# Fitting a minibinder to a PD-(D/E)XK nuclease family protein

A tryptophan on the target's first helix offers its broad ring beside a β-strand that a binder can pair with. The target is a PD-(D/E)XK nuclease family protein from Burkholderiales, and our 68-residue minibinder meets it with one strand, three helices and their connecting loops.

Target sequence: MHAVDKTAVIAQLQAFFEWLQQRWPGSTIRVEVPVEANRPDGARLRGRIDMLLDTPDGWVLLDYKSHPGGSRHDDALAREHGPQLSAYARAIEQCTGRAVKERWLYLPVSGRALQLQSAA

Starting binder: MSKKLNLKVEDVGLKAKKASEKTLESLIEKYPYPIRVLIENMLKAADDGFLSPEAQEALEEILDKIDQ

Co-folded model of the target and the binder:
């Protein structure tokens, strides 16, 4: 979404929250969730997750990026931001004992969502 | 050595078509803090030149409404 007026912005907000409810029905939304953990290499991980969904089957992490996106940017955005999101997911799993089933980068300016999936 | 991440892409905004002040009021009632966080992230795009002045104004108006 390149919002040019308020109506377009409202439509994008509606689309996003409808997507969350359709994709993960029954989920509870948590935002700005702090995370801290010791990494395997001894370093301390500290950060904040933009959105964490509590679903019946596990956690879903979403991190927002203000970059407008587009198909030609997907891989670069995933490479740049994916490792930290994966580290946050591991920290959440360690702290809660509950799996993170999905990790997403959401690009609200364009309404584009990128799911980070495990490599084969 | 190669990057192992695979991506699945979804276009969340392609189906957006019903947008009114009543819609906004409903969303704010249900998700006030989640909307605030999302809009704050969108406003960062203005700093990088990815957001028109009209879009920035609209986002700021929505934030003001949430803060009422």
């Amino acid at each position: 979404m390149h919002a040019v007026d308020k109506t377009a912005v409202i439509a994008q907000l509606q689309a996003f929250f409808e997507w969350l409810q359709q994709r993960w029905p029954g989920s509870t939304i948590r935002v700005e969730v702090p995370v801290e953990a010791n990494r395997p290499d001894g370093a301390r991980l500290r950060g904040r997750i933009d959105m964490l969904l509590d679903t019946p089957d596990g956690w879903v992490l979403l991190d927002y990026k203000s970059h407008p996106g587009g198909s030609r940017h997907d891989d670069a955005l995933a490479r740049e931001h994916g490792p930290q999101l994966s580290a946050y997911a591991r920290a959440i799993e360690q702290c809660t004992g509950r799996a993170v089933k999905e990790r997403w980068l959401y690009l609200p300016v364009s309404g584009r969502a990128l799911q980070l999936q495990s490599a084969a | 050595m190669s990057k192992k991440l695979n991506l699945k892409v979804e276009d969340v905004g392609l189906k957006a078509k019903k947008a009114s002040e009543k819609t906004l009021e409903s969303l704010i009632e249900k998700y006030p803090y989640p909307i605030r966080v999302l809009i704050e992230n969108m406003l960062k795009a203005a700093d990088d030149g990815f957001l028109s002045p009209e879009a920035q104004e609209a986002l700021e108006e929505i934030l003001d409404k949430i803060d009422q």

Every structure and outcome here is computed, and no binding has been measured. Each design is made from the baseline, the best design so far. Swapped residues are always the binder's, and the partners they touch are the target's.

## Gly13→Leu + Val37→Gly

What if Gly13, backbone-bonded to target Gly111, grows a side chain, while Val37 gives up the one touching Val31, Glu32 and Tyr64?

Computed binding goes up, and this becomes the baseline. The new leucine rests against Gln12 and Gly111, while Gly37 only grazes Tyr64. Added packing in the loop may outweigh the lost contacts, though neither swap is tested alone.

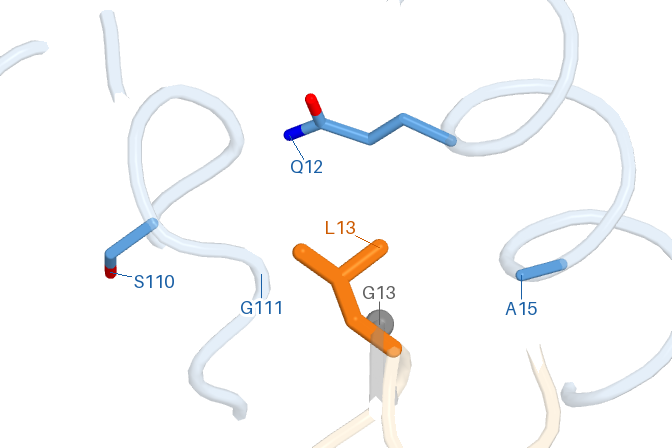
Gly13→Leu near target Gln12 and Gly111, with the old residue gray, the new orange and the target's blue. Each close-up shows one of several predicted models, with close polar atoms joined by dashes; the text follows the consensus of the predictions, so the two can differ.

## Leu7→Asp + Val9→Thr

Can the binder's strand turn polar where Leu7 meets target Asp74, Ala78 and Leu116, and Val9 meets Leu114?

The design scores below the baseline. Asp7 hydrogen-bonds to the Gln117 backbone and Thr9 to Asp74, probably too little to repay the lost nonpolar packing.

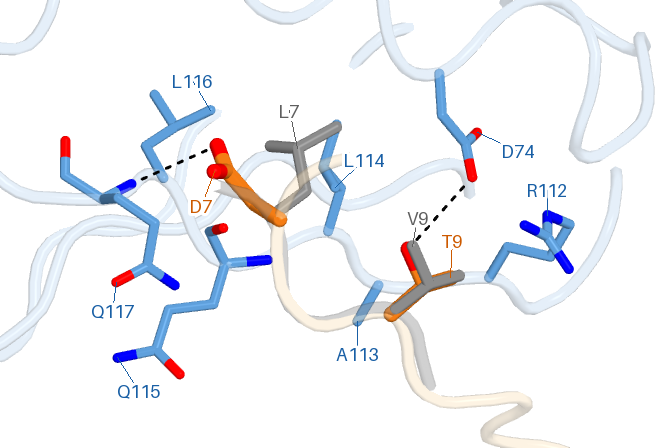
Leu7→Asp + Val9→Thr beside target Asp74, Leu114, Leu116 and Gln117.

## Leu7→Phe + Val12→Thr + Gly37→His + Ala55→Ile

Val12 nestles among target Ala15, Phe16, Trp19, Tyr106 and Gly111. What if it gains a hydroxyl, while Leu7 (on Leu116), Gly37 (near Tyr64) and Ala55 (on Met1) grow?

We get a poorer predicted binder. The enlarged residues all add contacts, but Thr12, though hydrogen-bonded to Tyr106, leaves Ala15 and Phe16. A polar group may suit this hydrophobic pocket badly.

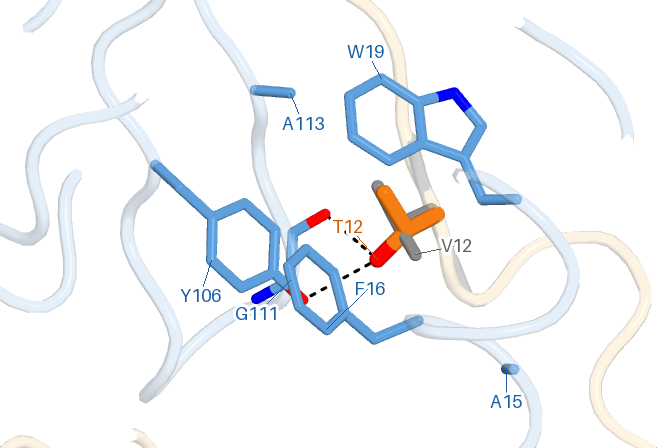
Val12→Thr among target Phe16, Trp19 and Tyr106.

## Leu7→Asp + Lys8→Gly + Val9→Ser + Ile39→Val

Suppose we shorten three strand residues lying along target Leu114, Gln115 and Leu116, and trim Ile39 on target Leu13. What follows?

Computed binding goes down. Ser9 and Val39 keep their partners, but Asp7 trades its packing for a hydrogen bond to Gln117, and backbone bonds to Gln115 and Gln117 vanish. The strand seems to fray.

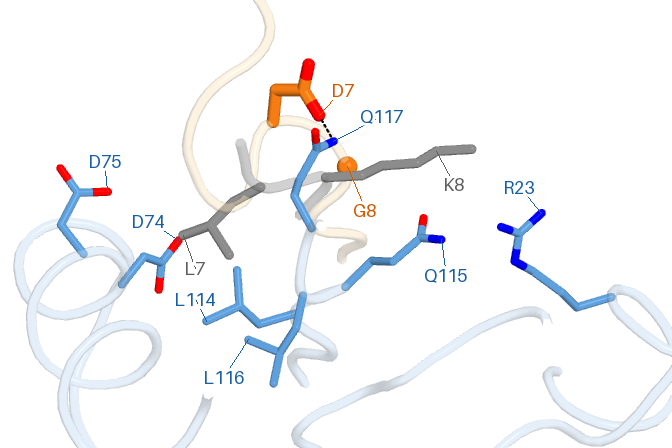
Leu7→Asp + Lys8→Gly along target Gln115, Leu116 and Gln117.

## Asn6→Asp + Lys8→Gly + Glu10→Tyr + Ser20→Asn

Asn6, Lys8 and Glu10 pair with the target's backbone, Glu10 also forms a salt bridge with Arg23, and Ser20 brushes Ile10. How much do their side chains matter?

The design scores about level, so the baseline stays. All three backbone pairings survive, Tyr10 lies against Trp19 and Trp104, and Asn20 still skims Ile10. Aromatic packing may compensate for the salt bridge.

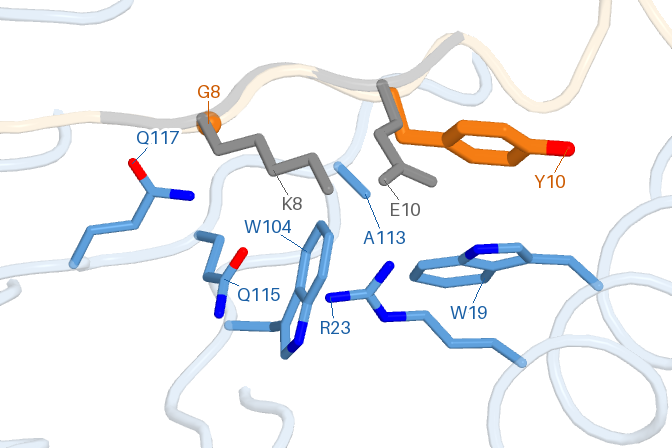
Glu10→Tyr + Lys8→Gly with target Trp19, Arg23, Trp104 and Gln115.

## Asp11→Ala + Glu21→Arg + Asn41→Gly + Phe50→Ala

What comes of reversing Glu21's charge opposite target Lys6, while shrinking Asp11 (near Gly111), Asn41 (on Tyr64 and Ser66) and Phe50 (on Pro68)?

This is a poorer predicted binder. Arg21 finds no lasting partner, perhaps repelled by Lys6. Ala11 and Gly41 touch only lightly, while Ala50 keeps Pro68. The binder also shifts, its strand pairing slipping by two residues, so blame is hard to assign.

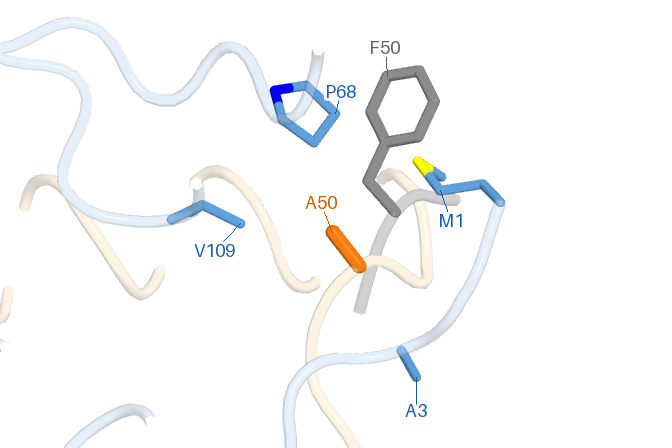
Phe50→Ala near target Met1, Pro68 and Val109.

## Leu13→Arg + Ala45→Ile

Binder Leu13 touches target Gln12 and Gly111, and Ala45 hardly reaches Ser66 and Val109. Do longer side chains help?

Computed binding falls. Arg13 keeps both partners and Ile45 settles against Ser66, Pro68 and Val109. The cost may lie elsewhere, since binder Val12 leaves Phe16 and Glu21 loses its salt bridge.

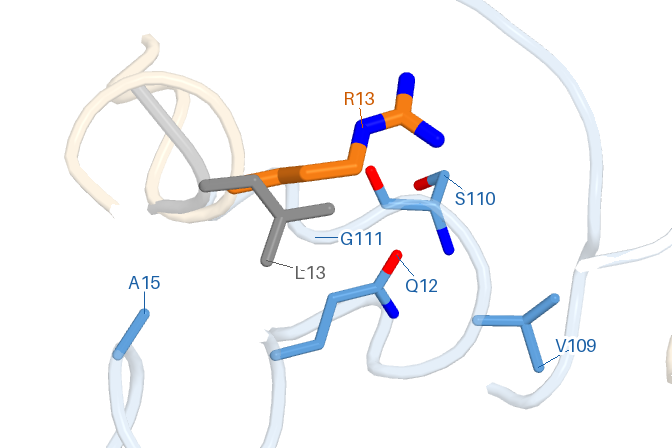
Leu13→Arg beside target Gln12 and Gly111.

## Lys15→Leu + Ala19→Arg

How about making Lys15, at the edge of target Gln22, nonpolar, and charging Ala19, which sits on Ile10 and Ala11?

The pair scores below the baseline. Leu15 reaches Trp19, but Arg19 holds no stable contact. A long, charged side chain probably fits poorly where alanine lay close to the helix.

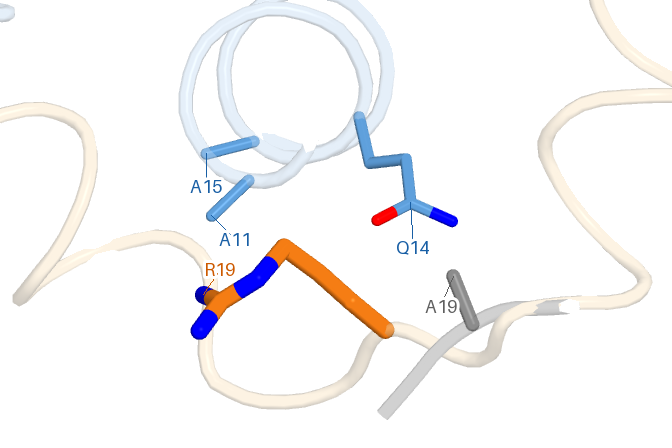
Ala19→Arg near target Ala11, Gln14 and Ala15, with the old binder overlaid on the new pose.

## Val12→Arg + Ala19→Ile + Leu24→Ile + Leu27→Ser

Can arginine take Val12's place beside target Trp19, as we also swap Ala19 and Leu24, both on Ile10, and Leu27, on target Leu13 and Gln14?

Computed binding drops steeply. Ile19 touches Ala11, Ile24 keeps Ile10 and Ser27 hydrogen-bonds to Gln14. Arg12 retains only Trp19, losing even the backbone bond to Gly111. The pocket likely cannot house its size and charge.

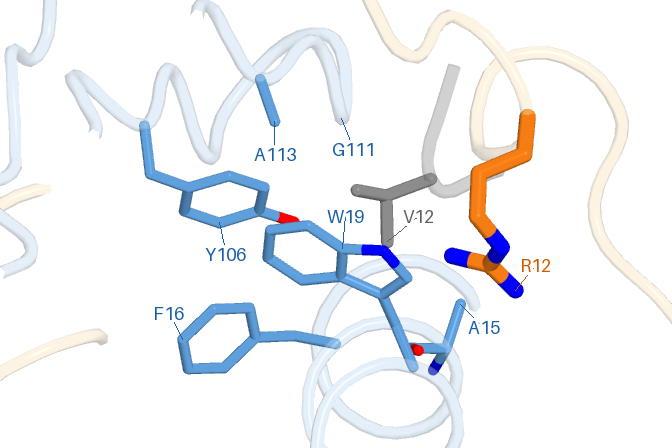
Val12→Arg with target Phe16, Trp19 and Tyr106.

## Lys8→Gln + Gly37→Ser

Lys8 lies near another positive charge, target Arg23. Does neutralizing it pay, if Gly37 near Tyr64 also becomes serine?

The result is a poorer predicted binder. Gln8 keeps its backbone bond and touches Gln117, and Ser37 meets Val31 and Glu32. These local gains don't explain the decline, though binder Val12 again loses Phe16.

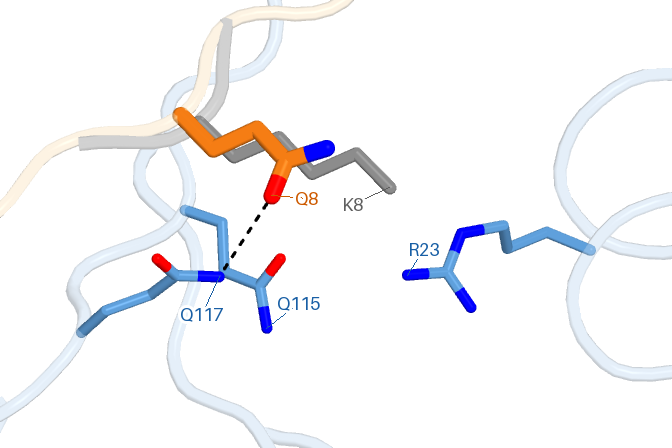
Lys8→Gln near target Arg23, Gln115 and Gln117.

## Val12→Ala + Glu21→Ser + Asn41→Arg + Glu61→Asp

What if we shorten Val12 in its pocket and both glutamates bridging to target Lys6, while lengthening Asn41 on Tyr64 and Ser66?

The design scores far below the baseline. Arg41 gains a salt bridge with Asp50, but Ala12, Ser21 and Asp61 all lose steady contact, plausibly because they are too short to reach.

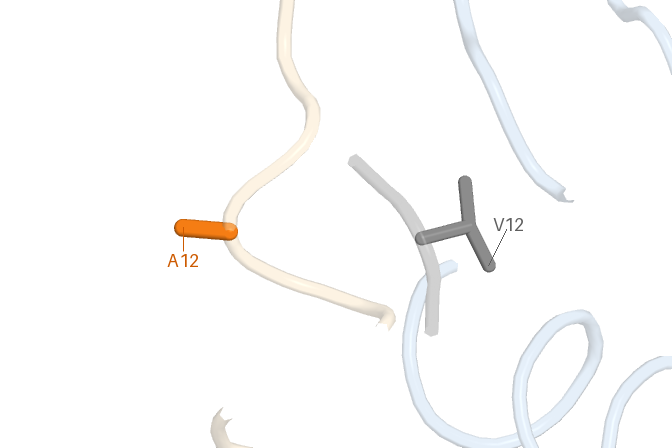
Val12→Ala, with the old binder overlaid on the new pose and no target residue near enough to draw.

## Leu13→Lys + Lys18→Phe + Ile39→Trp + Ile62→Trp

Is there room for tryptophans where Ile39 meets target Leu13 and Ile62 meets Lys6 and Val9, if binder Leu13 (on Gln12) and Lys18 (near Gln14) change too?

Computed binding goes down. Both rings add contacts and Phe18 stays peripheral, but Lys13 keeps only a backbone bond to Gly111. Binder Leu38 loses target Leu13 and Glu61 loses Lys6, suggesting that the bulk displaces neighbors.

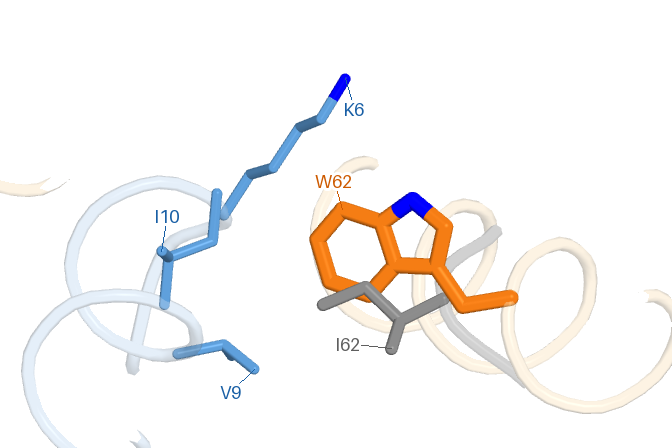
Ile62→Trp against target Lys6, Val9 and Ile10.

## Phe50→Ser + Leu59→Gln

Phe50 covers target Pro68, and Leu59 touches target Met1 and Val9. Can polar residues stand in?

This is a far poorer predicted binder, and it docks differently. Ser50 just brushes Val109, and Gln59 ends up on Trp19. One or both of the nonpolar side chains probably help hold the original arrangement.

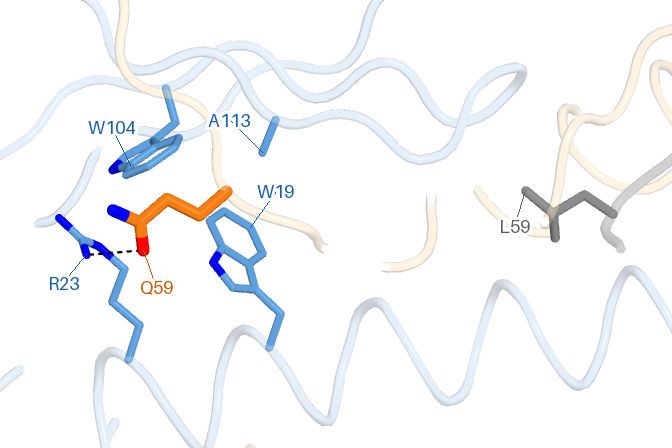
Leu59→Gln near target Trp19, Arg23 and Trp104, with the old binder overlaid on the new pose.

## Leu5→Asn + Leu13→Phe + Leu24→Val + Tyr31→Asn

Leu5 rests on target Ala78 and Arg79, Leu24 on Ile10, and Tyr31 on Phe17 and Ile29. What if all three change, and binder Leu13, on Gln12, turns aromatic?

Computed binding falls sharply. Phe13 moves to Ala11, Asn5 disengages, and Val24 and Asn31 scarcely reach the target. Losing packing at several places at once is the likely cause.

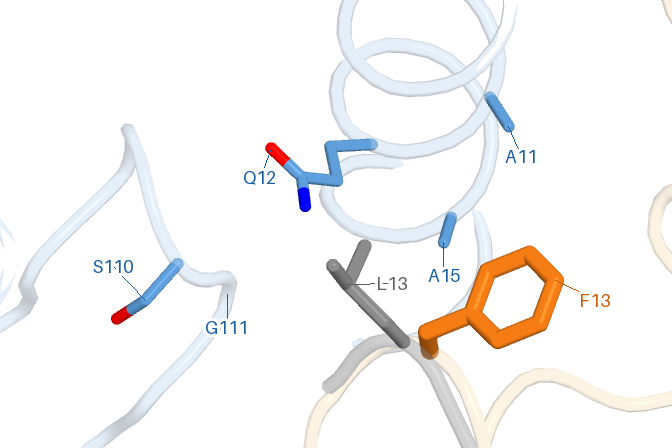
Leu13→Phe near target Ala11, Gln12 and Gly111.

## Lys18→Ala + Tyr33→Thr

Lys18 only skims target Gln14, as Tyr33 does Val31. What does trimming them do?

It puts the score below the baseline. Ala18 has no stable partner and Thr33 still skims Val31. That explains little, although binder Leu13 also slides from Gln12 and Gly111 to Ala11.

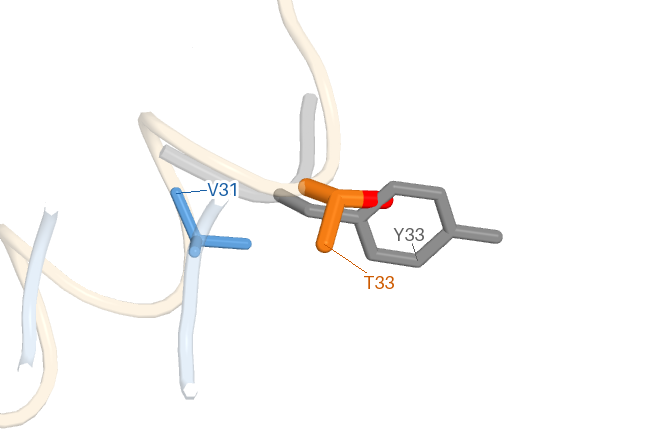
Tyr33→Thr beside target Val31.

## Leu7→Asp + Lys8→Gly + Lys17→Arg + Ser20→Asn

How do the swaps at Leu7 and Lys8, along target Leu116 and Gln115, fare alongside changes to Lys17, salt-bridged to Glu18, and Ser20, near Ile10?

They give a poorer predicted binder. Gly8 keeps its backbone bond, but Asp7 touches only Gln117, and Arg17 and Asn20 hold nothing steadily. As in every Asp7 design, binder Asn6 loses its backbone bond to Gln117, so leucine may anchor this end of the strand.

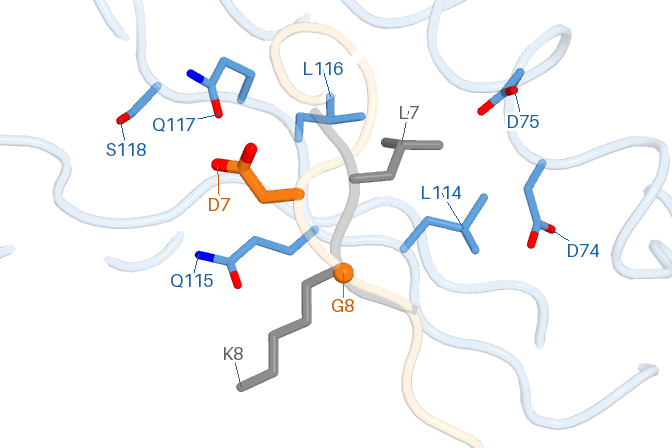
Leu7→Asp + Lys8→Gly near target Asp74, Gln115, Leu116 and Gln117.

## Leu5→Asn + Leu13→Ala + Tyr33→Arg + Ile62→Thr

What if binder Leu5 (on Ala78), Leu13 (on Gln12) and Ile62 (on Lys6 and Val9) shed nonpolar surface, while Tyr33 near Val31 becomes arginine?

Computed binding declines. Arg33 leans on Val31, but Asn5 lets go, Ala13 makes only a backbone bond to Gly111, and Thr62 grazes Ile10. The lost packing probably outweighs the gain.

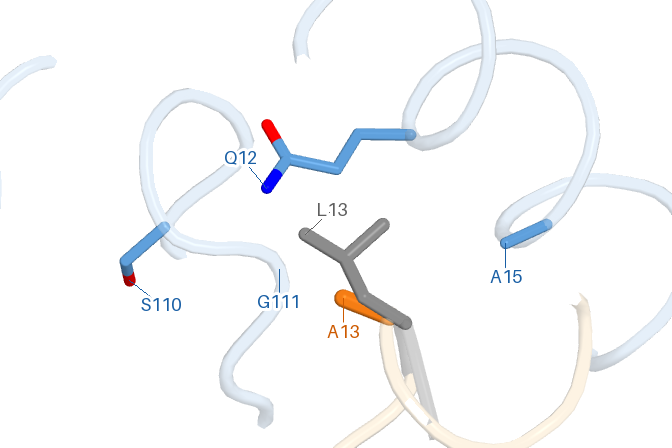
Leu13→Ala near target Gln12 and Gly111.

## Lys15→Tyr + Tyr33→Arg + Phe50→Tyr + Leu51→Tyr

Lys15 hardly touches target Gln22, Phe50 covers Pro68, and Leu51 meets Met1. What do tyrosines do here, with arginine replacing Tyr33 near Val31?

The design scores above the baseline and replaces it. Tyr15 spreads across Ala15, Glu18, Trp19 and Gln22, Arg33 rests on Val31, and Tyr50 spans Pro68 and Val109. Tyr51 touches Ala3 and Val109 and hydrogen-bonds to Gln12. A ring bearing a hydroxyl plausibly suits these partly polar surfaces, though no single swap can take the credit.

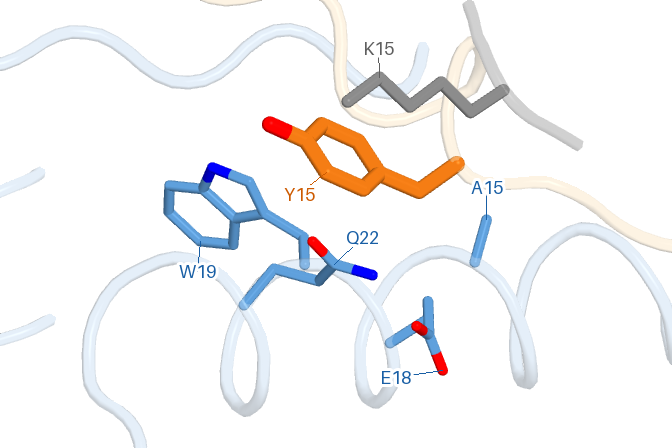
Lys15→Tyr with target Ala15, Glu18, Trp19 and Gln22.

## Lys8→Gly + Val9→Thr

Does the new baseline need the side chains of Lys8, backbone-paired with target Gln115, and Val9, on Arg112 and Leu114?

Computed binding is essentially unchanged, and the baseline stays. Gly8 keeps the pairing and Thr9, shaped like valine, keeps both partners. This suggests that Leu7→Asp is the costly half of Leu7→Asp + Val9→Thr.

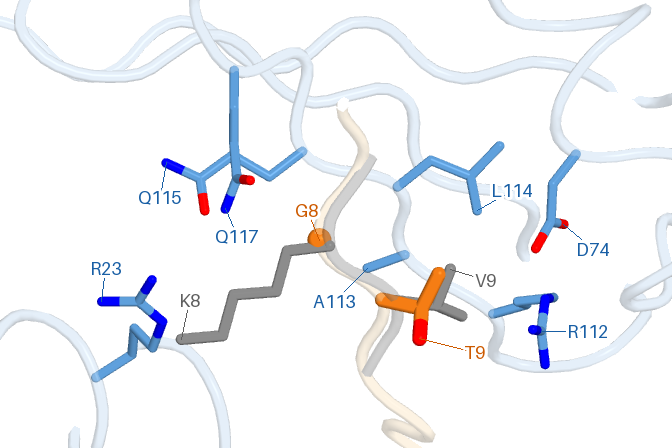
Lys8→Gly + Val9→Thr along target Arg112, Leu114 and Gln115.

## What does this target want?

The best design carries Gly13→Leu + Val37→Gly and Lys15→Tyr + Tyr33→Arg + Phe50→Tyr + Leu51→Tyr, and is a far better predicted binder than the start.

Final binder: MSKKLNLKVEDVLLYAKKASEKTLESLIEKYPRPIRGLIENMLKAADDGYYSPEAQEALEEILDKIDQ

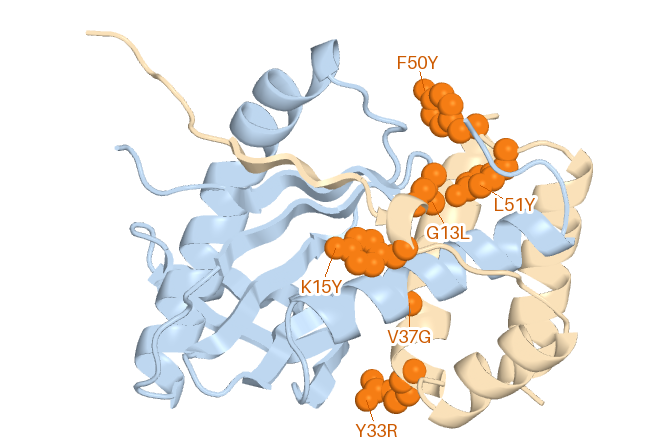
The final complex, with the target pale blue, the binder pale orange and side chains that differ from the start as orange spheres.

Because the swaps come in groups, preferences at single positions are inferences. The predictions favor a binder strand paired with the target's backbone from Gly111 to Gln117, held by leucine at binder position 7 and by valine at 12, in the pocket beside target Trp19. Binder positions 8 to 10 are more forgiving, provided the pairing survives.

Elsewhere on the binder, they favor leucine at 13, tyrosines at 15, 50 and 51, small residues at 19 and 37, and glutamates at 21 and 61 to reach target Lys6. Hydrophobic side chains at 24, 27, 31, 38 and 59 cover the target's first helix.

They disfavor aspartate at binder position 7, a polar, charged or smaller residue at 12, and serine at 50 together with glutamine at 59. Nor do they reward bulk for its own sake: several designs add contacts, disturb existing ones and end up as poorer predicted binders.